A binder for the HicB-like antitoxin domain-containing protein of Secundilactobacillus faced a chemically mixed site, built from strands, helices and loops. Covering such a surface strips water from polar and nonpolar groups alike, so a close fit has to be reconciled with partners for buried charges and hydrogen-bonding groups. All structures and effects on binding described here came from calculation, not experiment.

Target sequence: MAQRLVYPAIFDPTVMINRVQITVPDVPGVKVMGTTNEQAAQKAAEAVGKELVKSNDELPVPSTPGELKTKPGQTVSFIVLDLDEYRK

Starting binder, a 116-residue nanobody (VHH): EVQLVESGGGLVQAGGSLRLFCAASGFTVSDYMMAWLRQAPGKRREWVALIEPDGSTLYADSVKDRFTISRDNAKNTVSLQMNSLKPEDTAIYFCARDSLDEGVLWGQGTQVTVSS

Predicted starting complex, target first:
Amino acid sequence: MAQRLVYPAIFDPTVMINRVQITVPDVPGVKVMGTTNEQAAQKAAEAVGKELVKSNDELPVPSTPGELKTKPGQTVSFIVLDLDEYRK
Amino acid sequence: EVQLVESGGGLVQAGGSLRLFCAASGFTVSDYMMAWLRQAPGKRREWVALIEPDGSTLYADSVKDRFTISRDNAKNTVSLQMNSLKPEDTAIYFCARDSLDEGVLWGQGTQVTVSS
Repeated sequence: MAQRLVYPAIFDPTVMINRVQITVPDVPGVKVMGTTNEQAAQKAAEAVGKELVKSNDELPVPSTPGELKTKPGQTVSFIVLDLDEYRK
Repeated sequence: EVQLVESGGGLVQAGGSLRLFCAASGFTVSDYMMAWLRQAPGKRREWVALIEPDGSTLYADSVKDRFTISRDNAKNTVSLQMNSLKPEDTAIYFCARDSLDEGVLWGQGTQVTVSS
């Protein structure tokens, strides 16, 4: 059965030129770097999925985007994933 | 400019139905992920439903099989059909637009109150 999840994530294009860093505050330890927002988002979804399958009885409650604090240049967007893709 | 306006909220009895509408201007709803979130008094705002550009939908477990998100591309609107309403569904409901390049944009919200 598919278990689709959504989490807000912070996109930071200011850490490294021609790169975007993504952190997911509700899933500590997830920090990825991509060459585009789309590539970075895919890496973030994978990192979230791999982290969460270690214990799927107590999934983190997603924050709302407005609760995340950002610095100038950063944005917040949703990361959507199917947790079942990472259980096999 | 870019704007989201929610409507359709109101007072309804438990077990009843209500349909919310989100009118978008300044962009085309089918180009973005569109979502509904809600915030009950004293609680954190929670994600409720979303619809992706390709038409795929996703629902929070608490509303699955009771709520349906849809969009009308001709009217450039997104709607949320809410059936079998419970007092726990009482909240301010927000329409949101999301994109990886621009982030999340919110409407001002519409109040839904479900009485027992």

Residues were numbered sequentially along each chain rather than by an antibody scheme. Each candidate was made from the best design so far, the incumbent, and compared with it.

The first candidate carried p.Leu58Asn in the binder's CDR2. Leu58 had no assignable contacts, because the starting design could not be placed reliably on the target. Predicted binding was reduced. The placement remained uncertain with the polar amide, leaving no structural explanation.

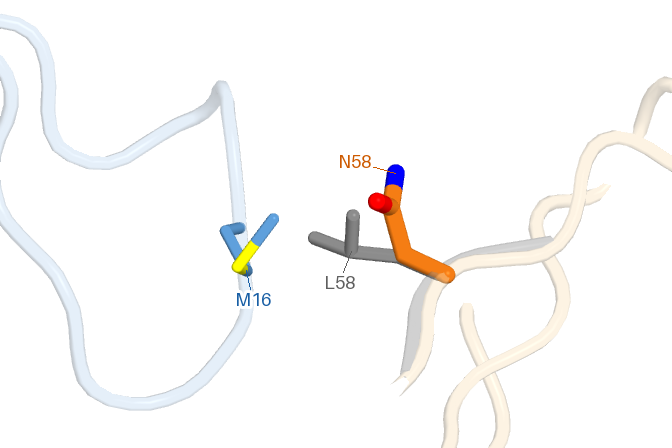
The p.Leu58Asn site with target Met16, the old binder laid onto the new pose (in close-ups, old side chain gray, new one orange, target residues blue). Dashes in these pictures mark polar contacts in a single prediction; some don't hold up in repeat predictions, and the text doesn't count them.

The pair p.Asp98Leu/p.Asp101Ala replaced acidic CDR3 residues, neither with a known partner, by nonpolar ones. The calculation disfavored it. Removing these charges produced no dependable binding mode, and the starting design stayed the incumbent.

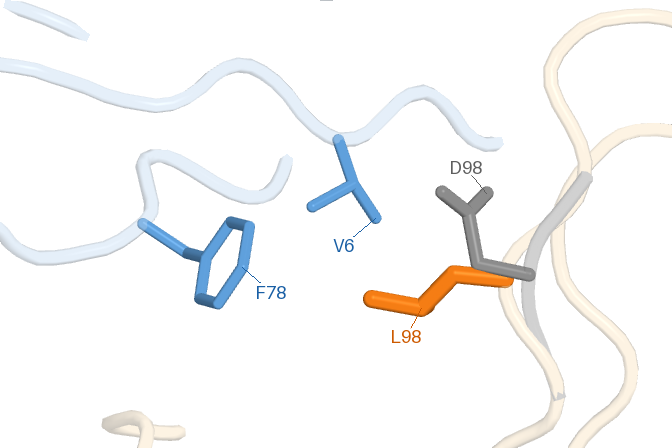
The p.Asp98Leu site with target Val6 and Phe78, the old binder laid onto the new pose.

In p.Leu58Phe, an aromatic ring replaced the CDR2 leucine, whose contacts were still undefined. This candidate was a poorer predicted binder. Its position on the target was also unresolved, so no contact could account for the result.

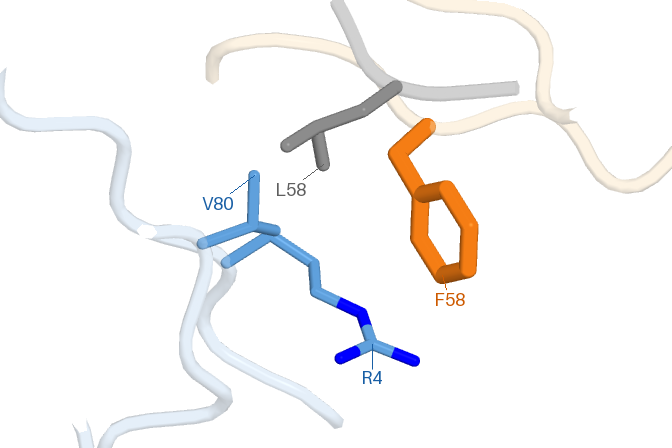
The p.Leu58Phe site with target Arg4 and Val80.

The combination p.Ser56Glu/p.Thr57Trp/p.Asp98Asn altered CDR2 and CDR3 together, at residues with no established contacts. Predicted binding was improved, and this candidate became the incumbent. A defined interface emerged: Asn98 lay against target Phe78 and hydrogen-bonded to its backbone, while Glu56 and Trp57 grazed target Arg4. A neutral amide plausibly suited the strand beside an aromatic ring, but this comparison could not divide credit among the mutations.

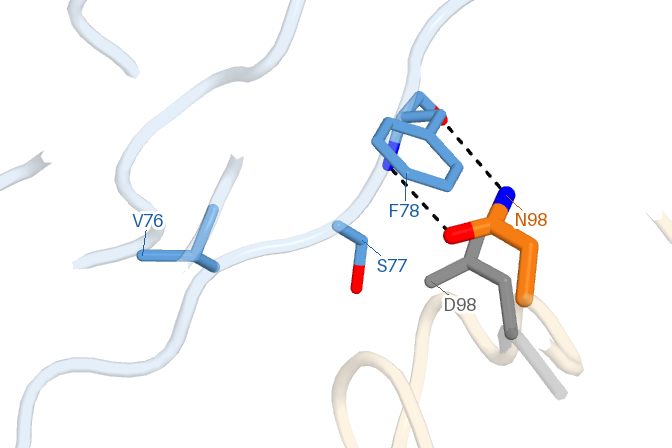
The p.Asp98Asn site with target Val76, Ser77 and Phe78.

Next, p.Asp54Asn/p.Glu56Gln converted CDR2 carboxylates to amides. Asp54 had no persistent partner, and Glu56 only skimmed target Arg4. The calculation favored the pair, which was carried forward. Asn54 still lacked a steady contact and Gln56 stayed at the fringe of Arg4, although binder framework Leu37 now met target Thr64. Lower negative charge may have helped, but the local contacts offered little explanation.

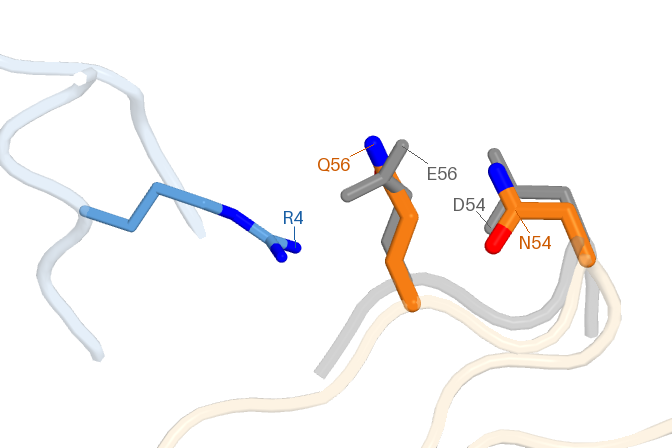
The p.Asp54Asn/p.Glu56Gln sites with target Arg4.

The mutation p.Gly103Ser added a side chain where CDR3 brushed target Thr75, Val76 and Ser77. It was predicted to be very harmful. Ser103 nevertheless hydrogen-bonded to the backbone of target Val76, the binder's Glu102 backbone bonded to target Ser77, and binder Met33 reached target Phe78. These gains did not explain the outcome. Possibly the loop needed the small size or backbone freedom of glycine.

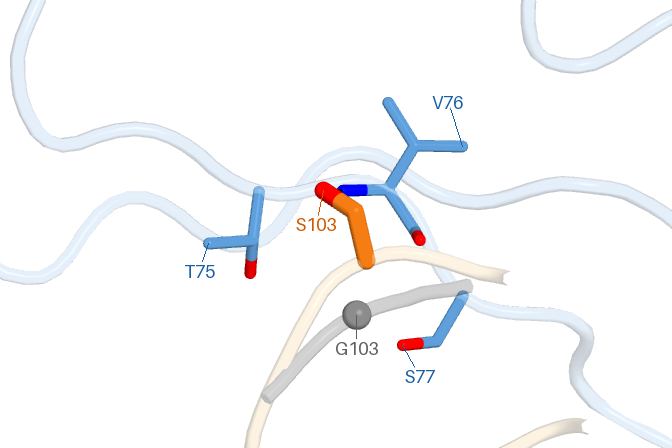
The p.Gly103Ser site with target Thr75, Val76 and Ser77.

In p.Glu52Asp/p.Gly103Gln, the CDR2 glutamate that formed a salt bridge with target Arg4 was shortened, and the glycine beside target residues 75 to 77 was enlarged. The result was a much poorer predicted binder, with no reliable placement. Aspartate may have lacked the reach for the arginine, or glutamine may have disturbed CDR3; the effects were not separable.

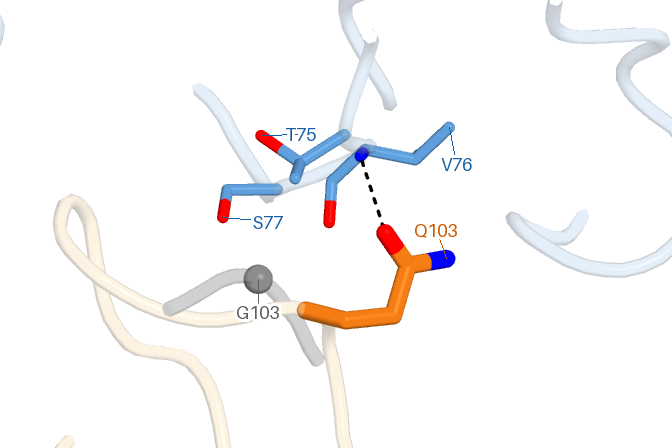
The p.Gly103Gln site with target Thr75, Val76 and Ser77.

The candidate p.Glu52Phe/p.Gln56Thr/p.Asp101Ser changed the salt-bridging glutamate, the glutamine at the edge of target Arg4, and a CDR3 aspartate hydrogen-bonded to target Asn37. Predicted binding was reduced. Phe52 rested on target Val80, while Thr56 and Ser101 made only glancing contact with Arg4 and Asn37, respectively. Binder Met33 gained target Phe78, but binder Leu37 and Leu50 lost target Thr64 and Val6. The new nonpolar contacts apparently did not repay the lost salt bridge, hydrogen bond and packing.

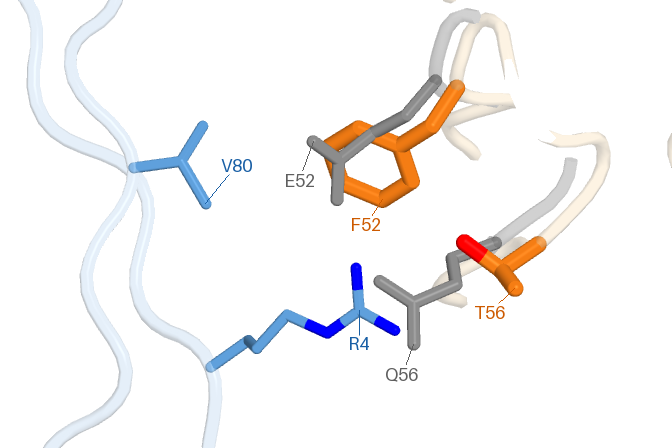
The p.Glu52Phe and p.Gln56Thr sites with target Arg4 and Val80.

The reversion p.Asn98Asp restored the original charge to a CDR3 residue that contacted target Ser77 and Phe78 and bonded to the Phe78 backbone. The calculation strongly disfavored it. Asp98 kept those interactions and added a hydrogen bond to Ser77, and binder Met33 again met Phe78. Since the side chains are nearly the same shape, the likely cost was burying a carboxylate without a compensating positive charge. This isolated comparison supported a role for Asn98 in the earlier combined gain.

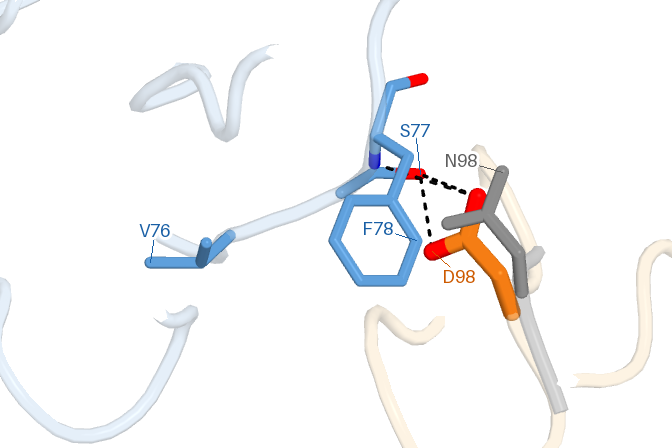
The p.Asn98Asp site with target Val76, Ser77 and Phe78.

In CDR1, p.Met33Ile replaced a flexible methionine that lay against target Val80. Predicted binding was greatly improved, making this the new incumbent. Ile33 contacted both Phe78 and Val80 of the target. Binder framework Trp47 also settled onto target Thr64 and Pro65 and hydrogen-bonded to the backbone of target Ser63. The compact, beta-branched side chain probably fitted the nonpolar strand surface in a way that let the framework seat more closely.

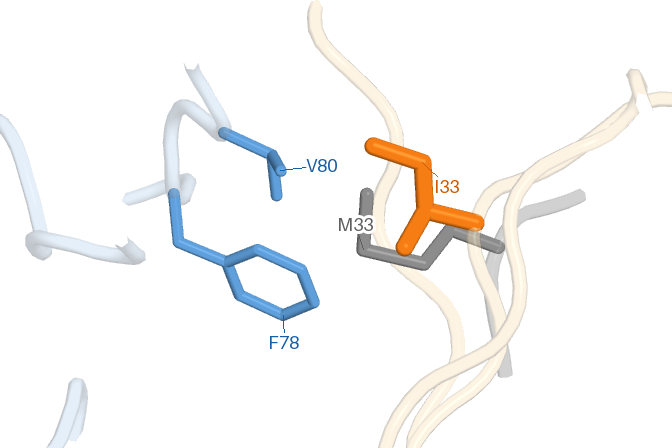
The p.Met33Ile site with target Phe78 and Val80.

The mutation p.Ser99Asn concerned a CDR3 residue whose backbone hydrogen-bonded to target Ser77. It was predicted to be harmless but offered no clear gain, and was not adopted. Asn99 preserved the bond, although binder Leu100 lost its packing against target Asn37. A main-chain interaction could presumably survive an exchange between small polar side chains.

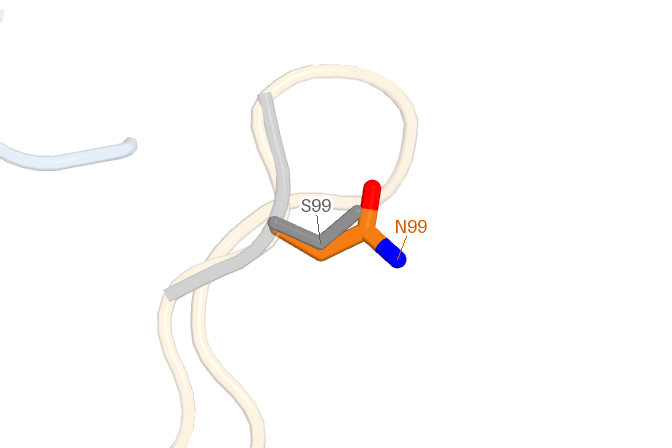
The p.Ser99Asn site, with no target residue near enough to be drawn.

With p.Ile33Leu, the CDR1 residue spanning target Phe78 and Val80 was exchanged for its isomer. The calculation disfavored the exchange. Leu33 retained only Phe78. Binder Leu50 also lost target Val80, and binder Trp47 lost target Thr64 and Pro65, although binder Asn98 gained contact with target Ser77. Together with the methionine result, this suggested that branching near the backbone mattered beyond hydrophobicity alone.

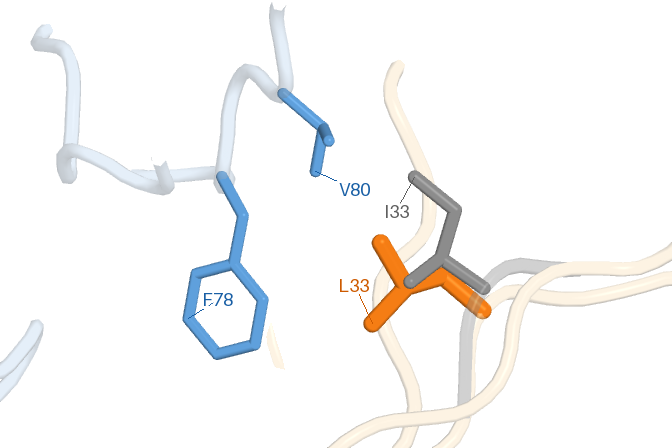
The p.Ile33Leu site with target Phe78 and Val80.

The pair p.Glu52Val/p.Asp101Tyr replaced the glutamate that paired with target Arg4 and touched target Val80, along with the aspartate bonded to target Asn37. Predicted binding was sharply reduced. Val52 found no lasting partner, whereas Tyr101 lay against target Asn37 and Glu38 and hydrogen-bonded to Glu38. Target Arg4 exchanged a hydrogen bond with binder Gln56 for one with the binder's Trp57 backbone, and target Ser77 traded contact with binder Val104 for binder Asn98. Loss of the salt bridge was a plausible cause, though the tyrosine could also have contributed.

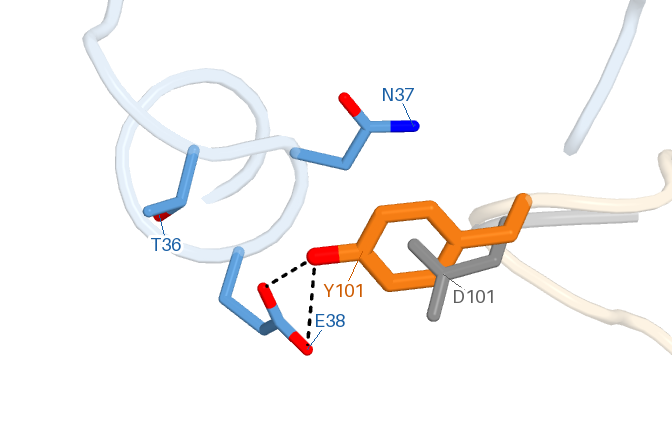
The p.Asp101Tyr site with target Thr36, Asn37 and Glu38.

Within CDR3, p.Ser99Arg/p.Gly103Pro altered the serine whose backbone bonded to target Ser77 and the glycine that skirted target Val76 and Ser77. This candidate was a far poorer predicted binder and could not be positioned with confidence. A bulky cation, a rigid proline or both may have kept the loop from lying along the target strand.

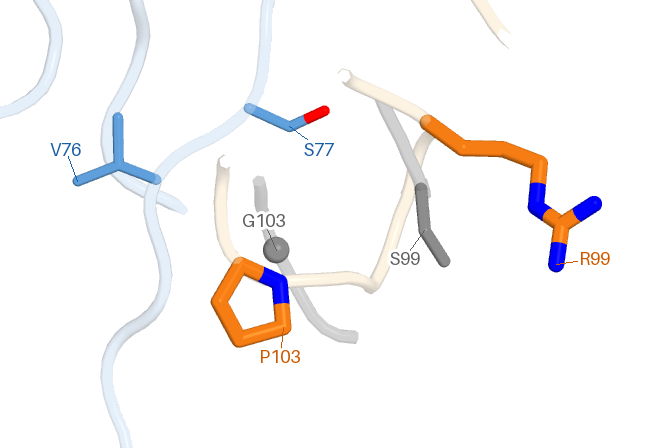
The p.Ser99Arg/p.Gly103Pro sites with target Val76 and Ser77.

The candidate p.Leu50Phe/p.Asn98Arg enlarged the CDR2 leucine resting on target Val6 and Val80 and the CDR3 asparagine bonded to the backbone of target Phe78. The combination was predicted to be severely harmful, and no trustworthy arrangement of the complex remained. Crowding of the central interface or burial of the arginine's charge was plausible, but neither mutation was tested alone.

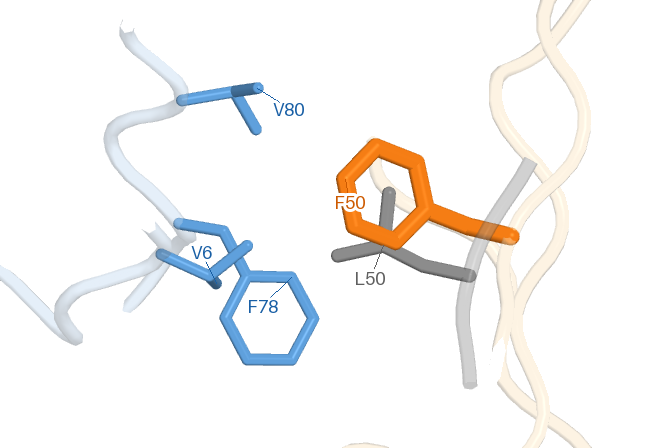
The p.Leu50Phe site with target Val6, Phe78 and Val80.

On its own, p.Ser99Arg changed the residue that held target Ser77 through a backbone hydrogen bond. The calculation strongly disfavored it. Arg99 made only marginal contact with Ser77, which binder Asn98 now touched. Binder Val104 lost both its contact with Ser77 and its main-chain bond to target Val76, and binder Ile33 lost target Val80. Unlike asparagine, the long, charged side chain appeared to shift CDR3 off the strand, and it could have accounted for much of the earlier loss seen alongside proline.

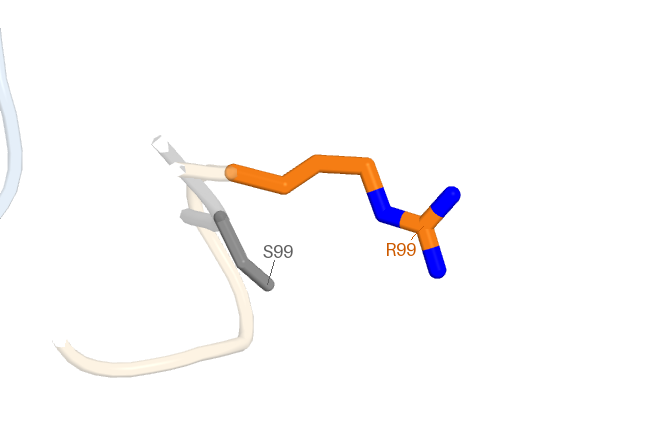
The p.Ser99Arg site, with no target residue near enough to be drawn.

The mutation p.Leu58Phe was then examined in the incumbent, where Leu58 lay across target Arg4, Leu5 and Val6. Predicted binding was reduced, as it had been in the starting design. Phe58 kept Arg4 and Val6 but lost Leu5, suggesting that a flat ring followed this strand less well than a branched aliphatic side chain.

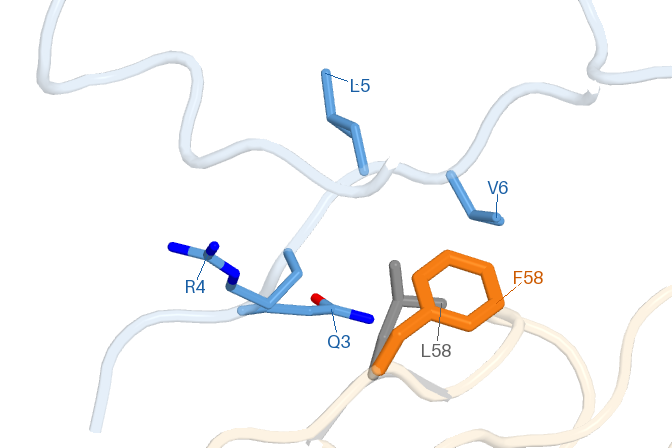
The p.Leu58Phe site with target Gln3, Arg4, Leu5 and Val6.

The best design overall was therefore the incumbent carrying p.Met33Ile/p.Asp54Asn/p.Ser56Gln/p.Thr57Trp/p.Asp98Asn. It was a far better predicted binder than the start, and its interface was modelled with confidence.

Final binder sequence: EVQLVESGGGLVQAGGSLRLFCAASGFTVSDYIMAWLRQAPGKRREWVALIEPNGQWLYADSVKDRFTISRDNAKNTVSLQMNSLKPEDTAIYFCARNSLDEGVLWGQGTQVTVSS

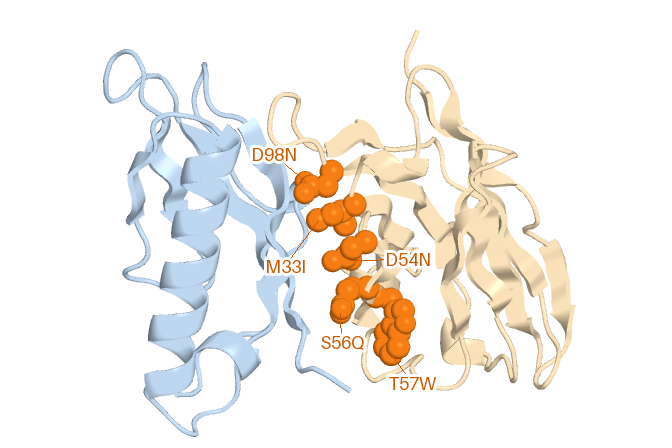
The final complex, with the target in pale blue, the binder in pale orange and side chains that differ from the start as orange spheres.

For this target, the predictions favored closely fitted aliphatic side chains over the strands bearing Leu5, Val6, Phe78 and Val80: isoleucine at binder position 33 and leucine at 58, with Leu50 retained beside them. At target Arg4, the preferred designs kept a salt bridge from binder Glu52 and a hydrogen bond from binder Gln56, although position 52 was only varied in combinations. Along target residues 76 to 78, the calculation favored a neutral amide at binder position 98, a small polar residue at 99 and glycine at 103, with the main chains of binder Ser99 and Val104 bonded to the strand.

Other modelled contacts were not tested individually. Binder Leu100 lay against target Phe11, Asn37, Glu38 and Ala41, and binder Asp101 bonded to Asn37. The binder's framework Leu37, Trp47 and Trp106 covered the target's 62 to 65 segment, and its Arg44 paired with target Glu67.

The predictions argued against aspartate at binder position 98, arginine at 99, a side chain at 103, phenylalanine at 58 and methionine or leucine at 33. They also disfavored every combination that removed Glu52 or enlarged Leu50. An added hydrogen bond was not enough to improve predicted binding where it came with a probably buried charge or the loss of the loop's glycine.